Client: A tryptophan, the bulkiest of side chains, sits in one strand of the site on this DUF2226 domain-containing protein from Candidatus Micrarchaeota. The target sequence is: MPLSVIHSFIHQTEEKTTSLTISLGDCRSGDCALFMTLSDKVNKNRVKLDADEVAGLADALEKNKSWSAFHTFTTLENVEKKNRISYNEGFFSVEGNTKIAMKLGDSERAAFKRVLEFAFNKMIEGKLEQGKKFEK

The starting nanobody is: QVQLQESGGGLVQPGGSLRLSCAASGSTSSSDLMGWYRQTPGNQRELVATILTPDLTNYADSLKGRFTISRENAENTVYLQMNSLKPEDTAIYYCKYSRFTEKGILDYYWGQGTQVTVSS

In silico complex, binder last:
């Protein structure tokens, strides 16, 4: 599935590099979802958000309110996996087998919110276009 | 269910130092958010510092470099090192523990507080 990176945040702390990469699927094809990959030099946690989750996280970033989402999925080997996405008091994290986290400053929160709003609009536009194809 | 035990407060002269400790017990995780807040009479609790991991911390701007929060992963204990103390740092200092439940609800717990008094 082709993804376009629309923004990244990269933090270096003492002996650690953490990145948050935000990508959007092809919204013209109707397979439009937002993906976030939070990684360090050893681990990566990737999550897929629907439009409601994108909107909720954007609101939490704007108001500096806590927010979380819990995802359960099954791997190709039929193993159930769980991911938790969390925002609280400036800390953004995705926890799978391990927790990877990033401390967002004020300007990063503002940028992240705007990226999410852009993605939300594209996701809604994609839903509208799919509805038109179905209706004739 | 999380219980918090604070210690280390007391009376100190201006320019002195204190180290506060907060030990968390019960259903805890070393990945949960912990921090220190303080309160003076007639005011709301204000942020002092928070810590998620030993290298992910946050501080109130006004405390620039005088206070250091740290965390020992194995002990679920956070520390607040307070240096160059001033009379305006006099307050009750509260430990706070925060985590998300399985349902995504934010739970948090407060300690009972420890008094810090900075006076000549």
């Amino acid at each position: 599935m082709p993804l376009s990176v629309i923004h990244s945040f990269i933090h270096q702390t003492e002996e650690k590099t953490t990145s948050l990469t935000i990508s959007l699927g092809d919204c013209r094809s109707g397979d439009c979802a937002l993906f976030m990959t939070l990684s360090d030099k050893v681990n990566k946690n990737r999550v897929k958000l629907d439009a409601d989750e994108v909107a909720g996280l954007a609101d939490a970033l704007e108001k500096n309110k806590s927010w979380s989402a819990f995802h359960t999925f099954t791997t190709l080997e039929n193993v159930e996996k769980k991911n938790r996405i969390s925002y609280n008091e400036g800390f953004f994290s995705v926890e799978g087998n391990t927790k990877i986290a990033m401390k967002l400053g004020d300007s990063e929160r503002a940028a992240f919110k705007r990226v999410l709003e852009f993605a939300f609009n594209k996701m809604i536009e994609g839903k509208l276009e799919q509805g038109k194809k179905f209706e004739k | 269910q999380v219980q918090l035990q604070e210690s280390g407060g007391g009376l100190v002269q201006p320019g002195g130092s204190l180290r506060l400790s907060c030990a968390a017990s019960g259903s805890t995780s070393s990945s949960d958010l912990m921090g220190w807040y303080r309160q003076t009479p007639g005011n709301q609790r204000e942020l002092v510092a928070t810590i998620l991991t030993p290298d992910l911390t946050n501080y109130a701007d006004s405390l620039k470099g005088r206070f250091t929060i740290s965390r020992e992963n194995a002990e679920n204990t956070v520390y607040l090192q307070m240096n160059s103390l001033k009379p305006e740092d006099t307050a009750i200092y509260y430990c706070k523990y925060s985590r998300f439940t399985e349902k995504g609800i934010l739970d948090y717990y407060w300690g009972q507080g420890t008094q810090v008094t900075v006076s000549s």

Where do the two meet?

Consultant: All the structures here are computed, and each effect comes from comparing models, with nothing measured. Numbering runs sequentially along each chain, without an antibody scheme. The site is mostly strands. The binder's CDR3 lays Phe100 across the target's Ser66, Trp67, Ser68 and Ser86 to Asn88, while CDR1 and CDR2 gather around the target's Phe91.

Client: The first trial changes the binder's leucine 33 to tyrosine in CDR1 and threonine 101 to leucine in CDR3. What happens?

Consultant: The pair is predicted to be tolerated, without gain, so the start remains the parent sequence. Tyr33 keeps the target's Phe91 but trades Glu89 for Asn88. Position 101 gains a backbone hydrogen bond to the target's Arg84, while the binder's Gly104 loses one to Ser68, perhaps evening things out.

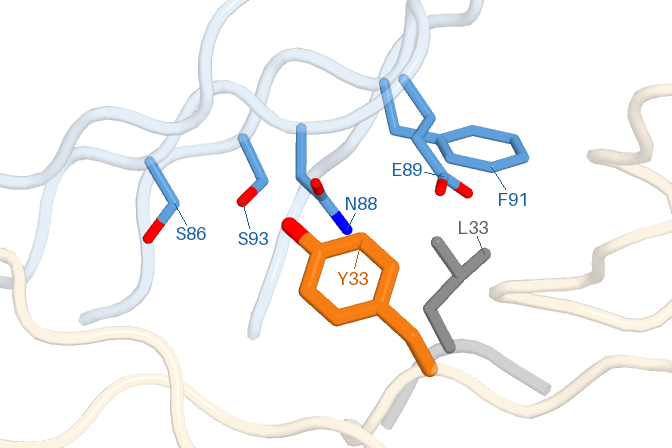
Leucine 33 to tyrosine, with the old side chain gray, the new one orange and target residues, including Asn88, Glu89 and Phe91, blue. Dashes in these pictures mark polar contacts in a single prediction; only those that persist from model to model count as bonds in the text.

Client: What about threonine 57 to tryptophan in CDR2, with leucine 106 to histidine in CDR3?

Consultant: Computed binding goes down. Either residue at 57 only grazes the target. His106 hydrogen-bonds to the target's Ser66 but gives up leucine's packing against Asn88, so a polar ring may suit this spot less well.

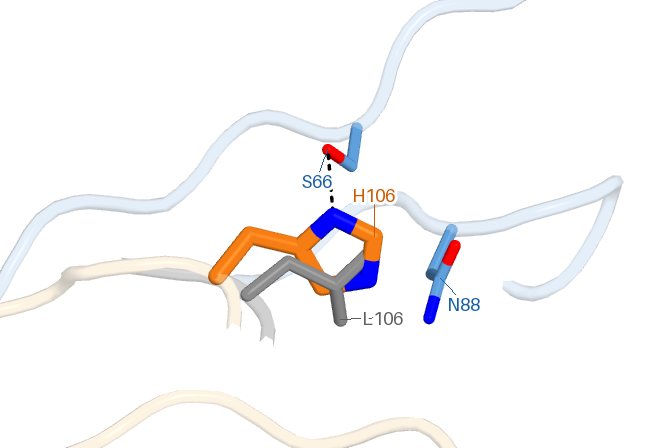
Leucine 106 to histidine beside the target's Ser66 and Asn88.

Client: And aspartate 55 to asparagine in CDR2, with serine 98 to arginine in CDR3?

Consultant: This is predicted to be severely damaging, and the model cannot place the binder reliably. Asp55 only brushes the target's Lys16, and Ser98 its Asn88 and Glu89. A long arginine might crowd the interface, but such light contacts leave the cause open.

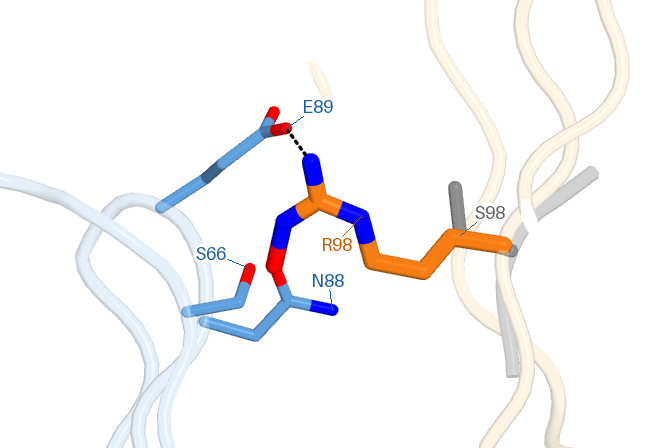
Serine 98 to arginine near the target's Ser66, Asn88 and Glu89.

Client: Suppose CDR3 takes phenylalanine 100 to asparagine and glutamate 102 to methionine.

Consultant: Predicted affinity falls steeply, again without a trustworthy arrangement. The substitutions remove both a broadly packed ring and Glu102's salt bridge to the target's Arg84. Either loss could matter.

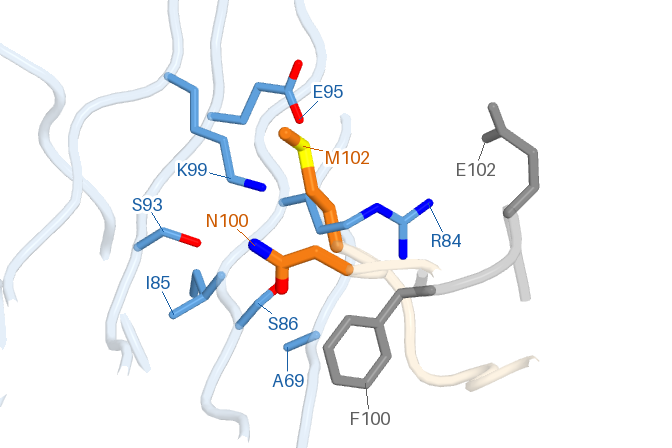
Phenylalanine 100 to asparagine and glutamate 102 to methionine, laid onto the earlier design's pose near the target's Arg84 and Ser86.

Client: How does leucine 33 to tyrosine fare with tyrosine 108 to glutamate in CDR3?

Consultant: This is expected to be a stronger binder and becomes the parent sequence. Tyr33 packs against the target's Asn88 and Phe91, the binder's Thr50 reaches Glu89, and its Asn58 hydrogen-bonds to the target's Lys103. Neither residue at 108 makes lasting contact, and Tyr33 brings no gain in the first trial, so the credit stays with the pair.

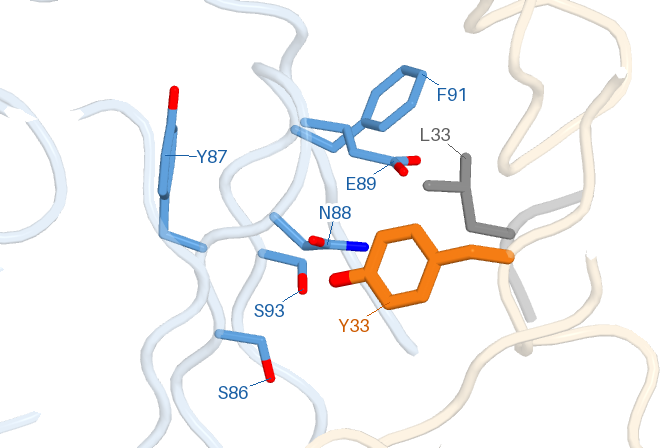
Leucine 33 to tyrosine among the target's Asn88, Glu89 and Phe91.

Client: Then threonine 57 to serine, with phenylalanine 100 to methionine?

Consultant: They are predicted to weaken binding greatly. Position 57 stays peripheral. Met100 still lies on the target's Ser66 to Ser68 but no longer packs against Arg84, Ser86 or Asn88. It gains a backbone bond to Arg84 as binder residues 101 and 102 lose theirs. The flexible chain seems to cover too little of the neighboring strand.

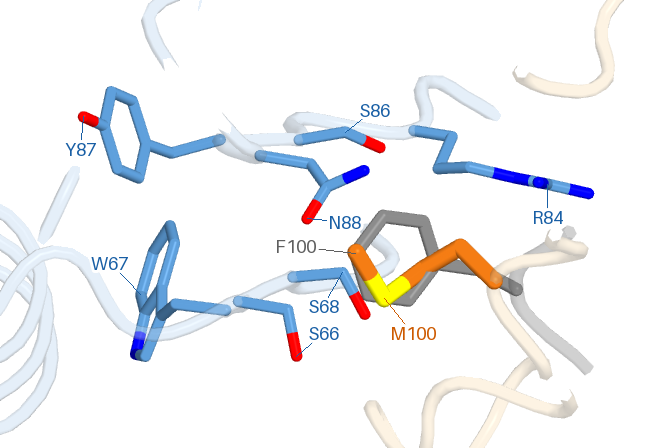
Phenylalanine 100 to methionine near the target's Trp67, Arg84 and Ser86.

Client: What of tyrosine 33 to serine, threonine 50 to glutamine in CDR2, and phenylalanine 100 to threonine?

Consultant: Computed binding drops sharply. Ser33 leaves the target's Asn88 and Phe91, Gln50 only skims Glu89, and Thr100 packs against just Ser68 and Arg84. Replacing two rings with small polar groups probably costs more than new hydrogen bonds elsewhere repay.

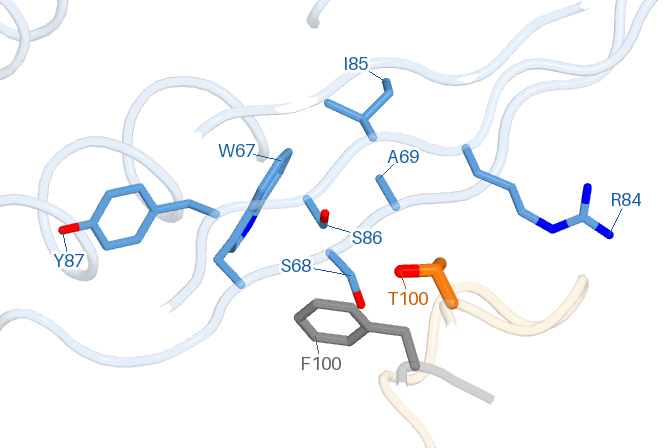
Phenylalanine 100 to threonine near the target's Ser68, Arg84 and Ser86.

Client: And tyrosine 33 to leucine, with glycine 104 to asparagine in CDR3?

Consultant: Predicted affinity holds about level, and the parent sequence stays. Leu33 returns to the target's Glu89 and Phe91, while Asn104 hydrogen-bonds to Ser68 and Arg84. Those bonds may be offset by the binder's Glu108 approaching the like-charged Glu89 and its Thr50 losing that contact.

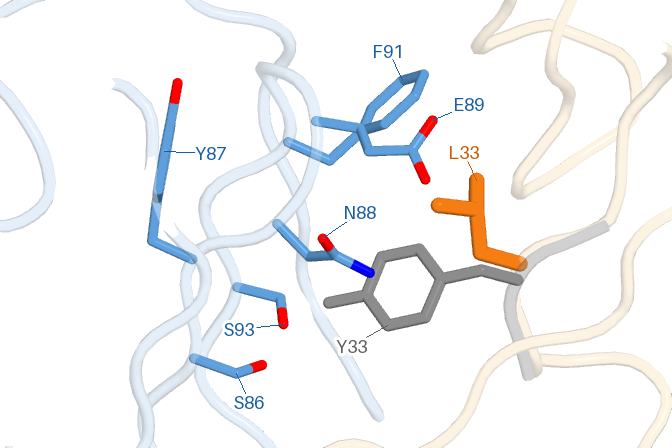
Tyrosine 33 to leucine beside the target's Asn88, Glu89 and Phe91.

Client: Take serine 31 to threonine in CDR1, asparagine 58 to aspartate in CDR2, and phenylalanine 100 to tryptophan.

Consultant: That is expected to be a weaker binder. Thr31 keeps the backbone bond to the target's Lys99, Asp58 forms a salt bridge with its Lys103, and Trp100 hydrogen-bonds to Ser86 while losing Asn88. These mostly reasonable contacts do not explain the decline.

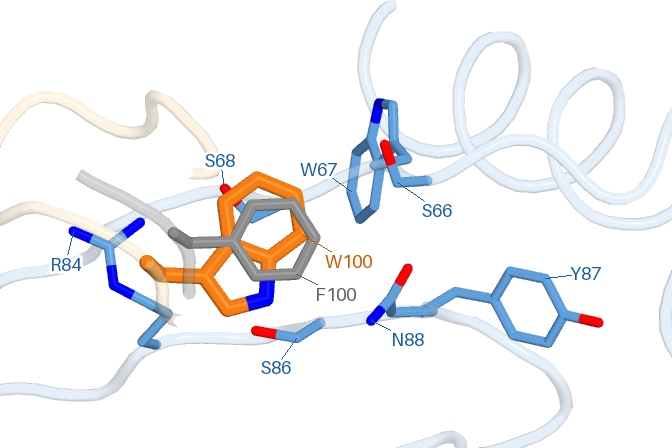
Phenylalanine 100 to tryptophan near the target's Trp67, Ser86 and Asn88.

Client: What follows from glutamate 102 to asparagine, isoleucine 105 to proline and leucine 106 to methionine, all in CDR3?

Consultant: Predicted affinity rises, and all three enter the parent sequence. The binder shifts. Position 102 swaps a backbone bond to the target's Arg84 for one to Phe70, against which it also packs. Met106 spreads over the target's Ser66, Trp67 and Ser68. Pro105 scarcely touches the target but may stiffen the loop. The binder's Tyr33 leaves Phe91 and hydrogen-bonds to Ser86. No single substitution can be credited.

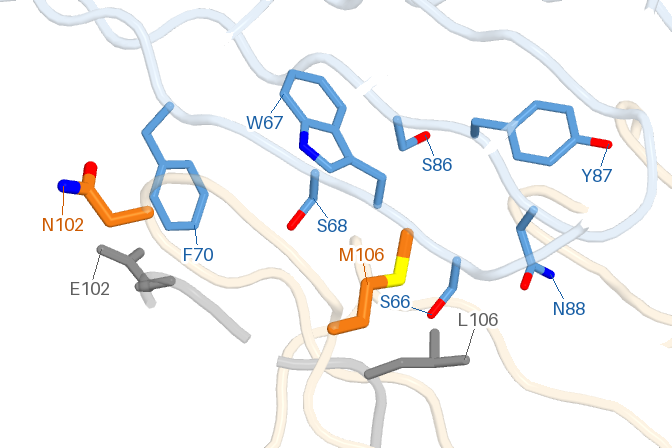
Leucine 106 to methionine and glutamate 102 to asparagine along the target's Ser66, Trp67, Ser68 and Phe70.

Client: How about threonine 50 to asparagine and threonine 101 to phenylalanine?

Consultant: The pair is predicted to be damaging. Position 50 makes only faint contact either way. Phe101 keeps the backbone bond to the target's Ser68 but has no hydroxyl for threonine's side-chain bond, and the binder's Leu47 comes off Glu89. Both losses may contribute.

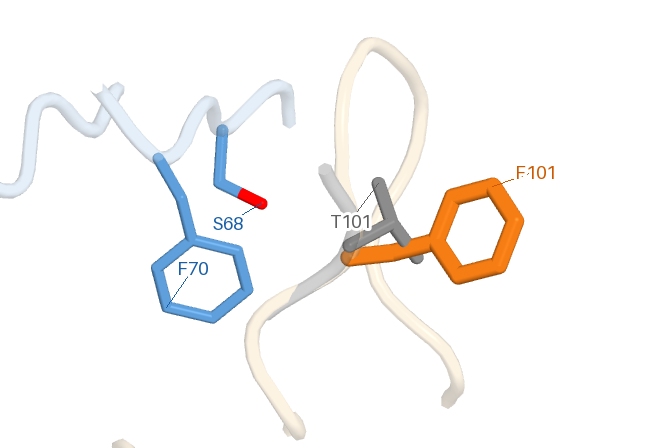
Threonine 101 to phenylalanine beside the target's Ser68 and Phe70.

Client: And serine 31 to aspartate, with phenylalanine 100 to leucine?

Consultant: These are predicted to be advantageous, and both join the parent sequence. Ser31 merely rests against the target's Arg84, whereas Asp31 forms salt bridges with Arg84 and Lys99, despite the acidic Glu95 nearby. Leu100 keeps the ring's current partners, the target's Ser68, Phe70, Arg84 and Ser86. Charge pairing is a plausible source of the gain, though it is not tested alone.

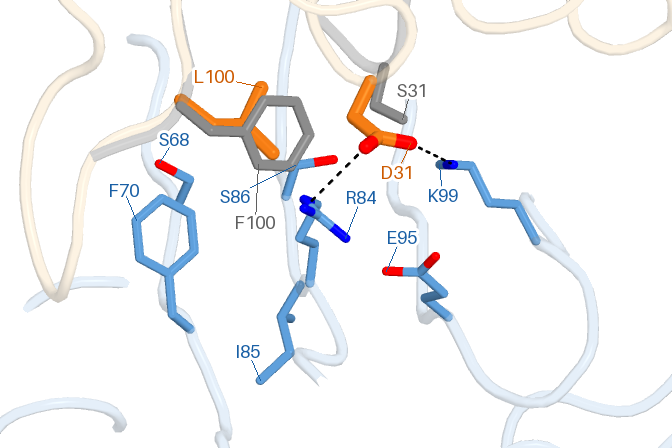
Phenylalanine 100 to leucine and serine 31 to aspartate near the target's Phe70, Arg84, Glu95 and Lys99.

Client: What about leucine 52 to isoleucine and asparagine 58 to methionine in CDR2, plus glycine 104 to asparagine?

Consultant: Computed binding goes down a long way, with no dependable placement. In the parent sequence, Leu52 packs against the target's Lys99, Asn58 hydrogen-bonds to its Lys103 and Glu89 backbone, and Gly104 pairs backbones with its Ser68. Methionine cannot make Asn58's side-chain bonds. Asn104, tolerated earlier, might also fit the shifted loop poorly.

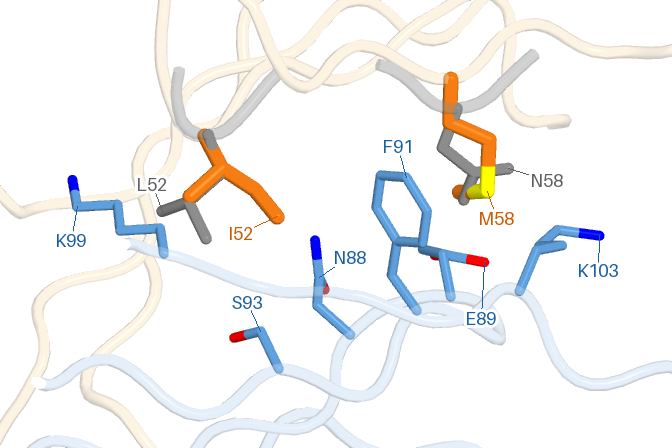
Asparagine 58 to methionine and leucine 52 to isoleucine near the target's Glu89, Phe91, Lys99 and Lys103.

Client: Consider tyrosine 33 to aspartate, leucine 100 to isoleucine and glycine 104 to alanine.

Consultant: The result is expected to be a much weaker binder. Asp33 hydrogen-bonds to the target's Asn88 but loses tyrosine's packing and its bond to Ser86. Ile100, branched closer to the backbone, keeps the target's Ser68 and Phe70 but misses Arg84 and Ser86. Ala104 preserves the backbone pairing, so uncovering Ser86 and its neighbors looks the likelier cause.

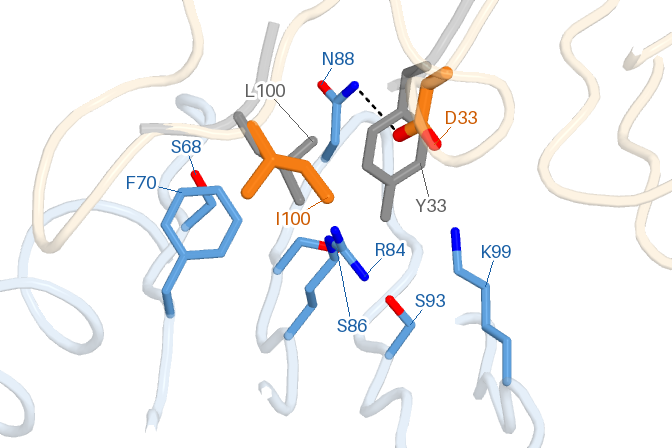
Leucine 100 to isoleucine and tyrosine 33 to aspartate around the target's Phe70, Arg84, Ser86 and Asn88.

Client: And aspartate 31 to tyrosine, with asparagine 102 to glutamine?

Consultant: Predicted affinity falls. Tyr31 packs against the target's Phe70 and Arg84 but forfeits both salt bridges, suggesting that charge serves better than bulk here. Gln102 stays on Phe70, bonding through its backbone instead of its side chain, and the binder's own Lys103 loses its backbone bond to the target's Ser68.

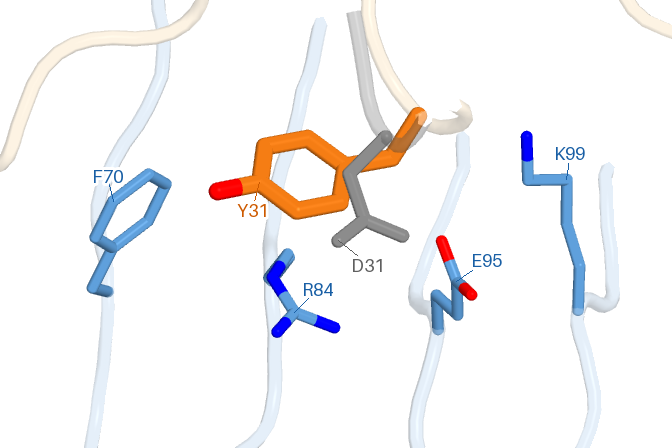
Aspartate 31 to tyrosine among the target's Phe70, Arg84, Glu95 and Lys99.

Client: What happens with tyrosine 33 to phenylalanine, and tyrosine 59 to glutamate in CDR2?

Consultant: They are predicted to weaken binding considerably. Phe33 still packs, even reaching the target's Phe91, but lacks the hydroxyl that bonds to Ser86. Position 59 loses its backbone bond to the target's Lys103, and the binder's Asp61 loses its salt bridge there too. Either site could be responsible.

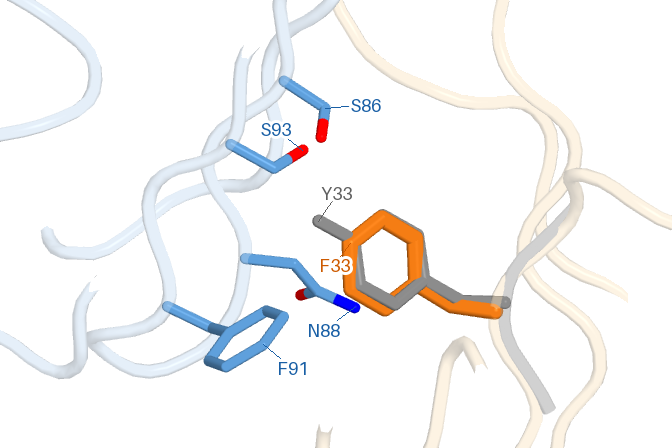
Tyrosine 33 to phenylalanine beside the target's Ser86, Asn88 and Phe91.

Client: And leucine 100 to glycine, with proline 105 to tyrosine?

Consultant: Computed binding falls heavily. With no side chain, Gly100 loses the target's Phe70, Arg84 and Ser86 and hardly reaches Ser68. Tyr105 adds a backbone bond to Ser68, but the binder's Asp31 lets go of Arg84 and its Met106 loses a backbone bond to Ser66. A hollower, floppier loop could explain this.

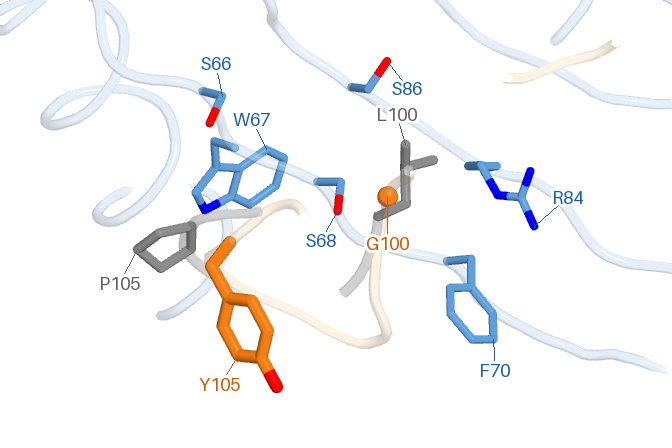
Leucine 100 to glycine and proline 105 to tyrosine near the target's Ser68, Phe70, Arg84 and Ser86.

Client: Which design comes out best overall?

Consultant: The one carrying Asp31, Tyr33, Leu100, Asn102, Pro105, Met106 and Glu108. It is expected to be a far stronger binder than the start, and its interface is confidently modelled. Its sequence is: QVQLQESGGGLVQPGGSLRLSCAASGSTSSDDYMGWYRQTPGNQRELVATILTPDLTNYADSLKGRFTISRENAENTVYLQMNSLKPEDTAIYYCKYSRLTNKGPMDEYWGQGTQVTVSS

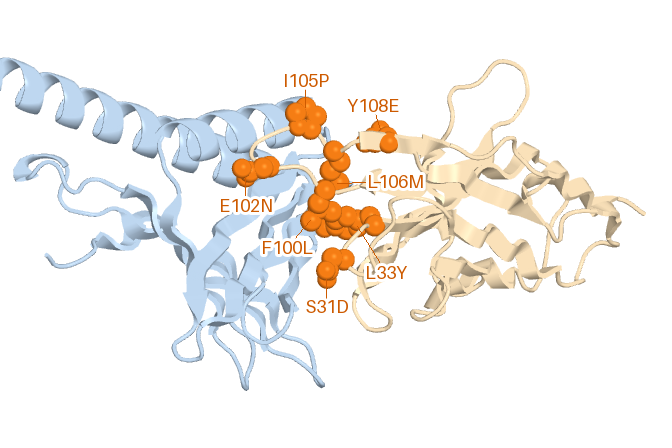
The whole final complex, with the target pale blue, the binder pale orange and side chains that differ from the start as orange spheres.

Client: So what does this target want from a binder?

Consultant: The predictions favor a CDR3 that runs along the target's Ser66 to Phe70 with backbone hydrogen bonds, helped by asparagine at binder position 102 and methionine at 106. Position 100 does best with leucine or phenylalanine, spanning the target's Ser68, Phe70, Arg84 and Ser86.

In CDR1, they favor an acid at 31 between the target's Arg84 and Lys99, and a tyrosine at 33 that both packs and bonds to Ser86. The binder's Leu52 and Leu56 supply nonpolar contact with Lys99, and Leu56 also covers the target's Phe91. Its Asn58, Tyr59 backbone and Asp61 give the target's Lys103 polar partners, while framework Tyr37 and Leu47 meet Glu89.

Since substitutions always come in groups here, the cautions are inferences. Avoid small or polar residues at 100, and do not assume that methionine, isoleucine or tryptophan will do there. Avoid short polar side chains at 33, trading the charge at 31 for bulk, and removing the polar partners of the target's Lys103.